Designing a minibinder against HypA

The target is the hydrogenase maturation factor HypA from a Thermoprotei archaeon: MIIFIYFFTHCDSVHEWSLAEGIYQAILEFAKNHDVKKVLEVEIKVGELMQLDLDLMKEAILMLAQGSVMEEAEIKLTVEKAAFSCEKCGHEWNFEVAKKEIEQRVSKDKLIKDDSGSLDLPLHYIPGLVYALATCPKCGSSNILVVRGRDIKIQKITVEK

The starting binder has 63 residues: QLRRASKRITYRFETYRVEDDDTSIVVARMTSDDGEEDEEVVFVFYFDRNGRLIDARIETVRQ

Predicted structure:
Amino acid sequence: MIIFIYFFTHCDSVHEWSLAEGIYQAILEFAKNHDVKKVLEVEIKVGELMQLDLDLMKEAILMLAQGSVMEEAEIKLTVEKAAFSCEKCGHEWNFEVAKKEIEQRVSKDKLIKDDSGSLDLPLHYIPGLVYALATCPKCGSSNILVVRGRDIKIQKITVEK
Amino acid sequence: QLRRASKRITYRFETYRVEDDDTSIVVARMTSDDGEEDEEVVFVFYFDRNGRLIDARIETVRQ
């Protein structure tokens, strides 16, 4: 039942902090393994589909970095736009198209009004909705590959050794 | 040989994604801008079916 998918995920600021802790520990371990004196810069690409508050996440990483080799590091977070591909017909589309396609098939009572009164999908609360509901806008297939935009990637780390 | 001054090095990661139903694993080749280091590094991000991060760590893959 699709309704049960809507209730499994709740918006939770702890998600950003948990993720920030994991990223911090990964970079700290990297620094240890490479005999780093000081981390100067970290560039992280964040998938659009993760629906993260990047300001909160950056703040969390900076707070964790106090007293560590990362204390003075510049933390750069950038967004990777989502892309979808149909395994059946090869059509490609972006996140905005995916949202509209799902809205065409979902009853209005499952949409949530935003502050302007417009109906919208609650994707910031339930990121998994895209994975569960998307179909190809060209052929209707449910064989969908998310090509980009669901991951976190460390792009570069600049250090002083 | 001893160094008096610190050295600034940029490590760049070229990434490939490997995934199954519930897990994304990012495999990265790392190079340094001084040309002295070149290795494959695995950042592992584990996601549940709802897109929530379960775990993140670095694993070095050696041949």
């Amino acid at each position: 039942m699709i309704i049960f998918i809507y209730f499994f995920t709740h918006c939770d600021s702890v998600h950003e902090w948990s993720l920030a802790e994991g990223i911090y520990q990964a970079i700290l371990e990297f620094a240890k393994n490479h005999d780093v004196k000081k981390v100067l810069e970290v560039e992280i690409k964040v998938g659009e589909l993760m629906q993260l508050d990047l300001d909160l996440m950056k703040e969390a990483i900076l707070m964790l970095a106090q007293g560590s080799v990362m204390e003075e590091a510049e933390i750069k977070l950038t967004v990777e736009k989502a892309a979808f591909s149909c395994e059946k017909c090869g059509h490609e589309w972006n996140f905005e198209v995916a949202k509209k396609e799902i809205e065409q098939r979902v009853s209005k009572d499952k949409l949530i009004k935003d502050d302007s009164g417009s109906l919208d999908l609650p994707l910031h609360y339930i990121p998994g909705l895209v994975y569960a509901l998307a179909t190809c806008p060209k052929c209707g297939s449910s064989n969908i590959l998310v090509v980009r935009g669901r991951d976190i990637k460390i792009q570069k780390i600049t250090v002083e050794k | 040989q001893l160094r008096r001054a610190s050295k600034r090095i940029t490590y760049r990661f070229e990434t490939y994604r490997v995934e199954d139903d519930d897990t994304s694993i990012v495999v990265a080749r790392m190079t340094s801008d001084d040309g002295e280091e070149d290795e494959e590094v695995v950042f592992v991000f584990y996601f549940d079916r709802n897109g929530r991060l379960i775990d993140a760590r670095i694993e070095t893959v050696r041949q």

The site combines a strand edge with neighbouring helices. The binder's first strand pairs with target residues Gln155 to Lys161 through backbone hydrogen bonds, while its side chains and those of the other strands reach hydrophobic target residues including Ala26, Phe30, Ile152 and Ile154. All structures and binding effects here are computed predictions, not experimental findings. Each step mutates the incumbent, the best design so far.

Step 1. Arg17→His with Glu19→Leu leaves the prediction about level, and the incumbent stays. Neither first-strand position holds a steady contact with the target before or after, which probably explains the tolerance.

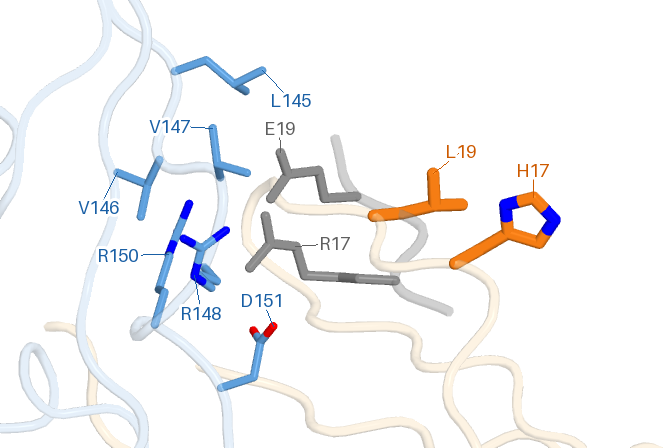
Arg17→His and Glu19→Leu near target Arg150 and Asp151, with old side chains gray, new ones orange and target residues blue. These views use one predicted model apiece and draw its polar contacts as dashes; only those that persist from model to model count as bonds in the text.

Step 2. Lys7→Pro with Phe13→Val comes out far behind in the prediction and is dropped. Both original residues bond to the target backbone, and Phe13 also lies against target Phe30, Ile154 and Ile157. The variant cannot be placed reliably. Proline may disturb strand pairing, or valine may be too small to replace the ring.

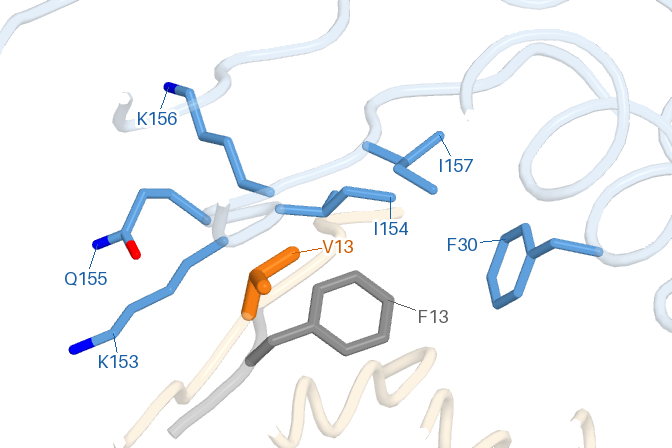
Phe13→Val, overlaid on the earlier pose, with target Phe30, Ile154 and Ile157.

Step 3. Tyr11→Phe with Arg52→Ala is far inferior by the score. In the incumbent, Tyr11 touches target Phe30 and hydrogen-bonds to Lys161, while loop residue Arg52 meets target His15. Losing the hydroxyl or the long loop side chain could matter, but the variant has no dependable pose to inspect.

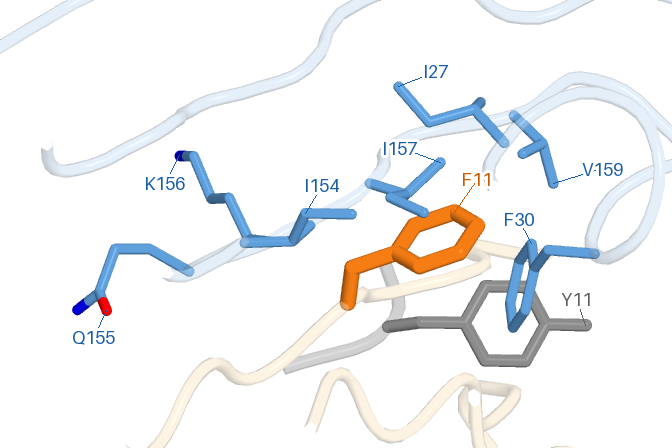
Tyr11→Phe, overlaid on the earlier pose, with target Phe30, Ile157 and Val159.

Step 4. Glu19→Ala with Ser24→Ala scores about the same and is not kept. Position 19 still has no steady partner. Second-strand Ser24 gives up a hydrogen bond to target Asp151, so that bond seems dispensable.

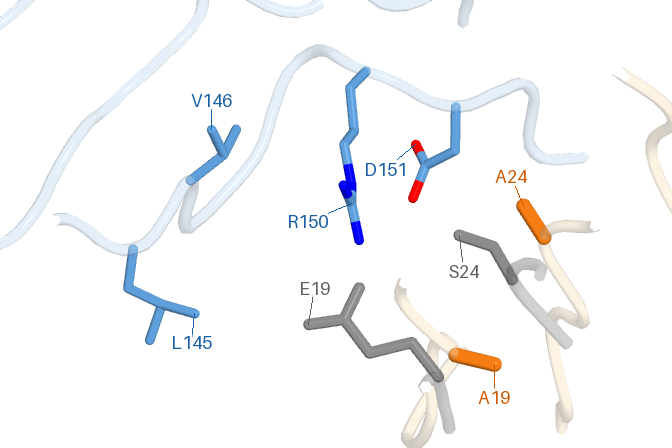
Ser24→Ala and Glu19→Ala near target Arg150 and Asp151.

Step 5. Lys7→Leu with Thr10→Asp ties with the incumbent, which remains. Leu7 retains the backbone bond to target Lys161, and Asp10, like threonine, hydrogen-bonds to target Thr158. Preserving these bonds plausibly preserves the result.

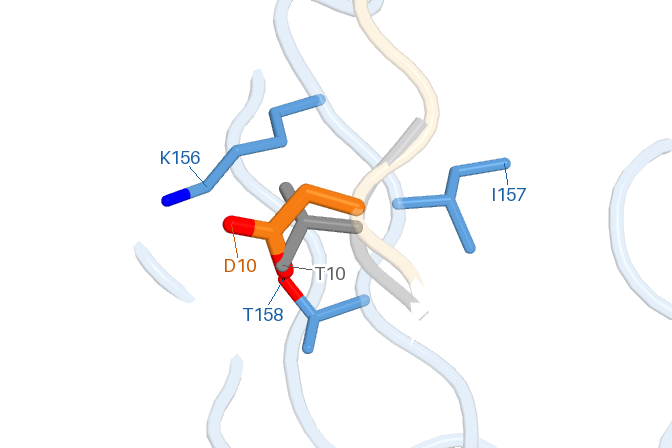
Thr10→Asp beside target Lys156 and Thr158.

Step 6. Ile9→Val with Met30→Gly comes out ahead in the prediction and becomes the incumbent. Val9 keeps the backbone bond to target Val159 and the contact with Lys161. Glycine removes a second-strand side chain from target Phe30 and His34, which binder Val41 now reaches. Binder Arg17 also gains contact with target Arg150, although binder Tyr11, Phe13 and Ile58 lose some packing. The sheet may settle differently without methionine, but neither mutation is tested alone.

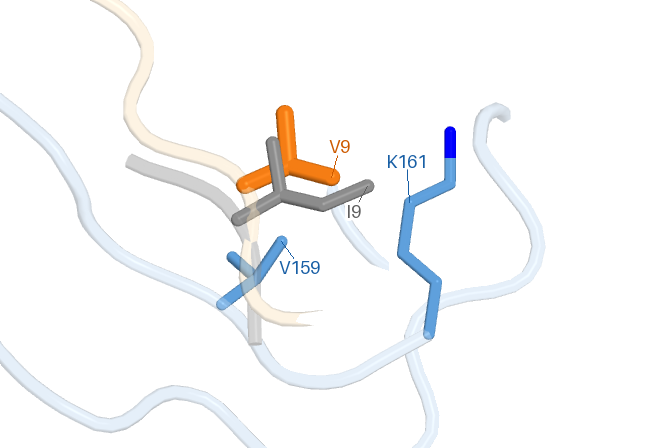
Ile9→Val beside target Val159 and Lys161.

Step 7. Arg12→Tyr makes little difference to the score and is not adopted. Tyrosine still rests against target Lys156 and removes a pairing of positive charges, suggesting that this repulsion costs little.

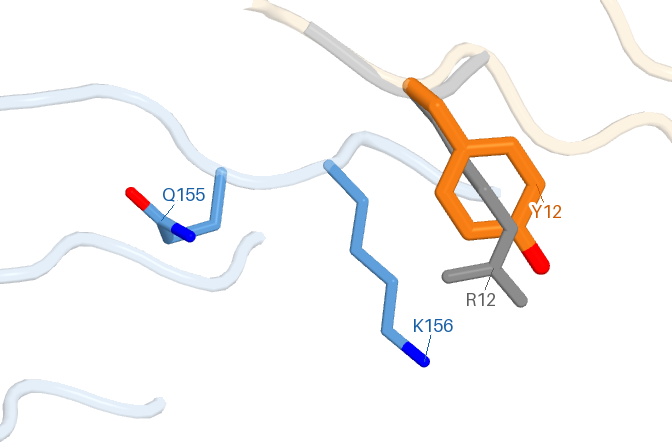
Arg12→Tyr beside target Gln155 and Lys156.

Step 8. Arg17→His with Phe47→Ile is expected to give a weaker binder. Arg17 by now forms a salt bridge with target Asp151 and bonds to the backbone of Arg150. Histidine touches Arg150 and hydrogen-bonds to Asp151, without the salt bridge. On the third strand, Phe47 lies against target Leu19 and Ile152, whereas isoleucine only grazes Met50 and Ile152. Either loss could be responsible.

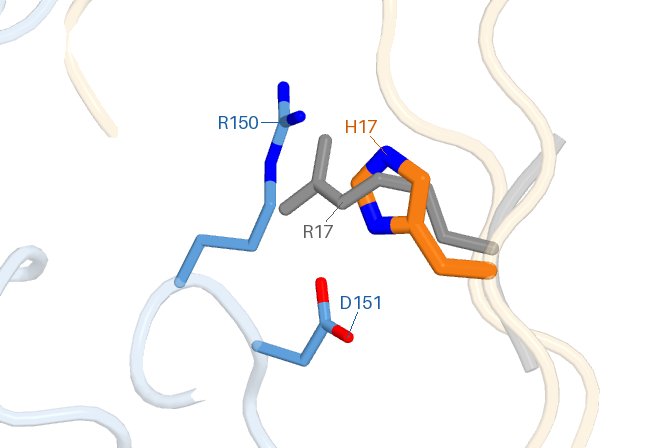
Arg17→His beside target Arg150 and Asp151.

Step 9. With Arg8→Asp and Phe13→Trp, the design falls far behind in the prediction. The incumbent's Arg8 leans on target Leu40, and its Phe13 sits against target Ile154 and Ile157. No reliable complex emerges for the variant. Tryptophan may be too bulky, though the short, acidic aspartate could also be the cause.

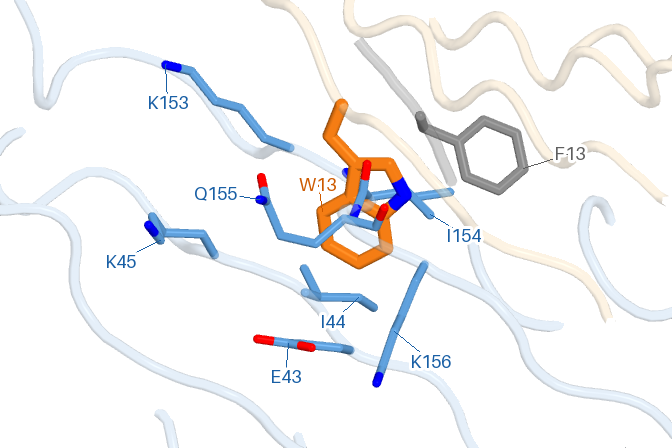
Phe13→Trp, overlaid on the earlier pose, with target Ile154, Gln155 and Lys156.

Step 10. Lys7→Arg with Arg62→Pro is level by the score, so the incumbent stands. Arg7 adds contact with the like-charged target Lys161 and keeps the backbone bond, while fourth-strand position 62 has no steady contact either way. As in step 5, the backbone seems to be what matters at position 7.

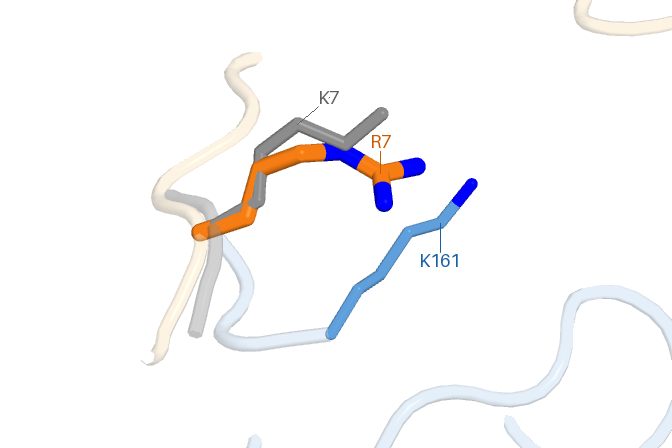
Lys7→Arg beside target Lys161.

Step 11. Arg17→Gln is inferior by the score. Shorter, neutral glutamine only brushes target Arg150 and Asp151, losing the hydrogen bond and salt bridge. Arginine's reach and charge therefore appear useful once it engages the target, which it does not steadily do in step 1.

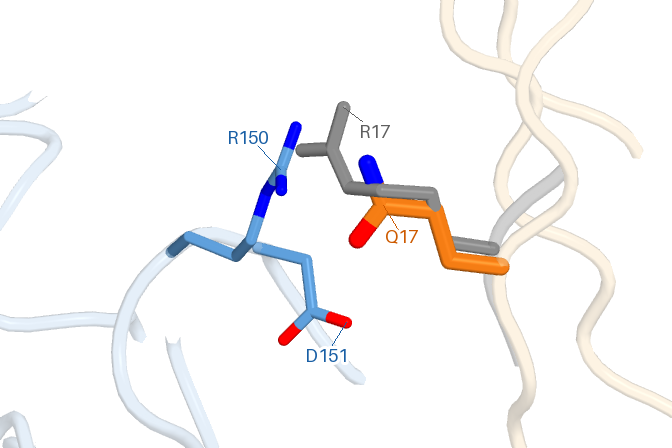
Arg17→Gln beside target Arg150 and Asp151.

Step 12. Val26→Leu is expected to make a stronger binder and is carried forward. From the second strand, valine scarcely reaches target Asp151 and Ile152, whereas leucine settles against both. Its extra carbon probably closes a gap.

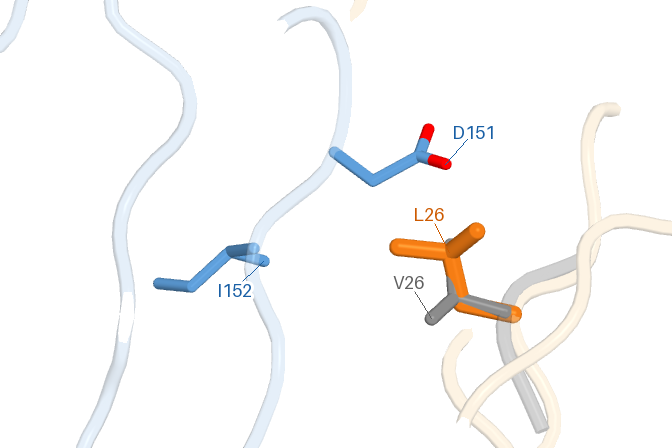
Val26→Leu beside target Asp151 and Ile152.

Step 13. Arg12→Asp comes out behind in the prediction. An acid near target Lys156 looks attractive, but aspartate makes only glancing contact with it and Gln155, and no salt bridge forms. Elsewhere, binder Glu39 gains contact with target His34. Since tyrosine is tolerated here, aspartate's short reach or poor strand propensity is a likelier cause than the lost positive charge.

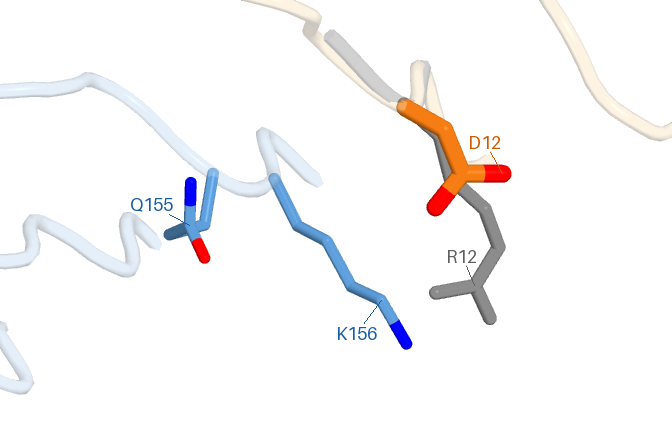
Arg12→Asp beside target Gln155 and Lys156.

Step 14. Gly51→Asn with Arg52→Asn leaves the score essentially unchanged and is set aside. The loop skims target His15 before and after, and Asn51 adds only faint contacts with target Met50 and Arg150. Binder Leu53 and Thr60 gain contact with target Gly22 and His34, respectively, to no evident benefit.

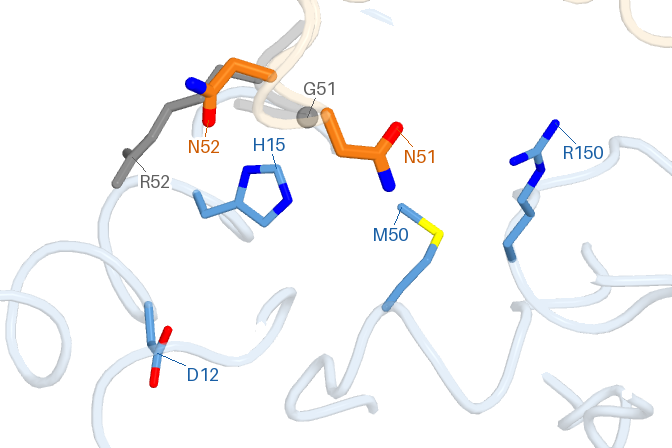
Gly51→Asn and Arg52→Asn near target His15, Met50 and Arg150.

Step 15. Tyr11→Phe with Arg12→Lys is inferior to the incumbent by the score. Phe11 keeps the backbone bond to target Ile157 and touches Phe30 and His34, but loses the hydrogen bond to Lys161. Lys12 only brushes target Gln155 and Lys156. The missing hydroxyl is a plausible cause, consistent with step 3, though neither step isolates it.

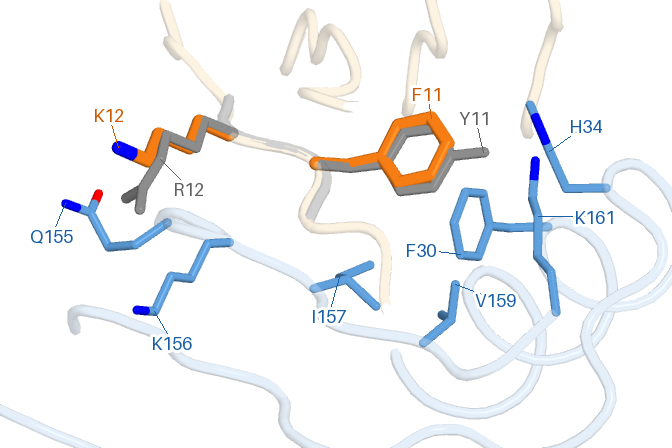
Tyr11→Phe and Arg12→Lys with target Phe30, His34, Lys156 and Lys161.

Step 16. Glu40→Asp with Ile58→Val comes out far ahead in the prediction and becomes the incumbent. Third-strand Asp40 gains a light touch on target His34. Fourth-strand Val58 keeps contact with target Glu29 and Phe30 and adds Ala26, while binder Arg52 and Leu53 settle against target His15 and Gly22. Shorter side chains may let the sheet fit the helices better, but the credit cannot be divided.

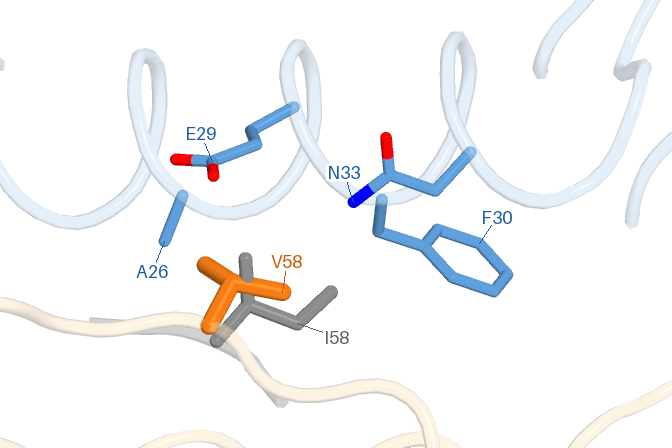
Ile58→Val beside target Ala26, Glu29 and Phe30.

The best design overall carries Ile9→Val, Val26→Leu, Met30→Gly, Glu40→Asp and Ile58→Val, and is far superior to the start by the score, with a confidently predicted interface: QLRRASKRVTYRFETYRVEDDDTSILVARGTSDDGEEDEDVVFVFYFDRNGRLIDARVETVRQ

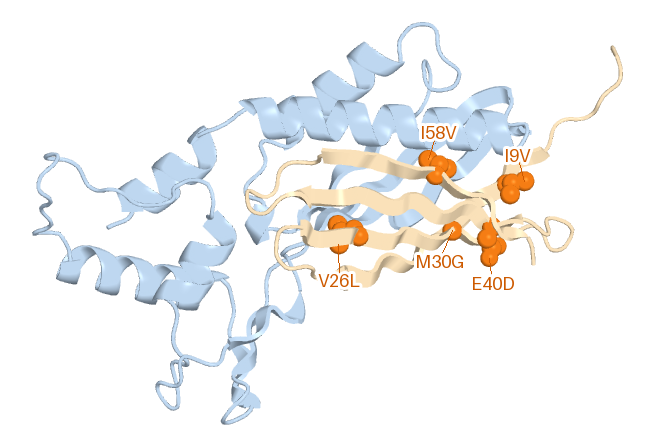
The final complex, with the target pale blue, the binder pale orange and side chains that differ from the start as orange spheres.

The predictions favor a binder that pairs positions 7, 9, 11 and 13 with the target's strand edge. They favor keeping Tyr11, which reaches both target Phe30 and Lys161, and Phe13, although the evidence for both comes from paired mutations. Single mutations support a long, positive arginine at 17 facing target Asp151, and leucine at 26 against target Ile152.

Toward the helices, the modelled interface is largely hydrophobic, with binder Val41, Phe43, Phe45, Phe47, Leu53 and Val58 covering target residues from Leu19 to Phe30. More bulk is not automatically better, as the favored pairs shorten positions 9 and 30, then 40 and 58. Positions 10, 19, 24, 51 and 62 appear tolerant. The predictions argue against aspartate at 12 and glutamine at 17 and, less certainly, against proline in the pairing strand, resizing Phe13 or removing the hydroxyl of Tyr11.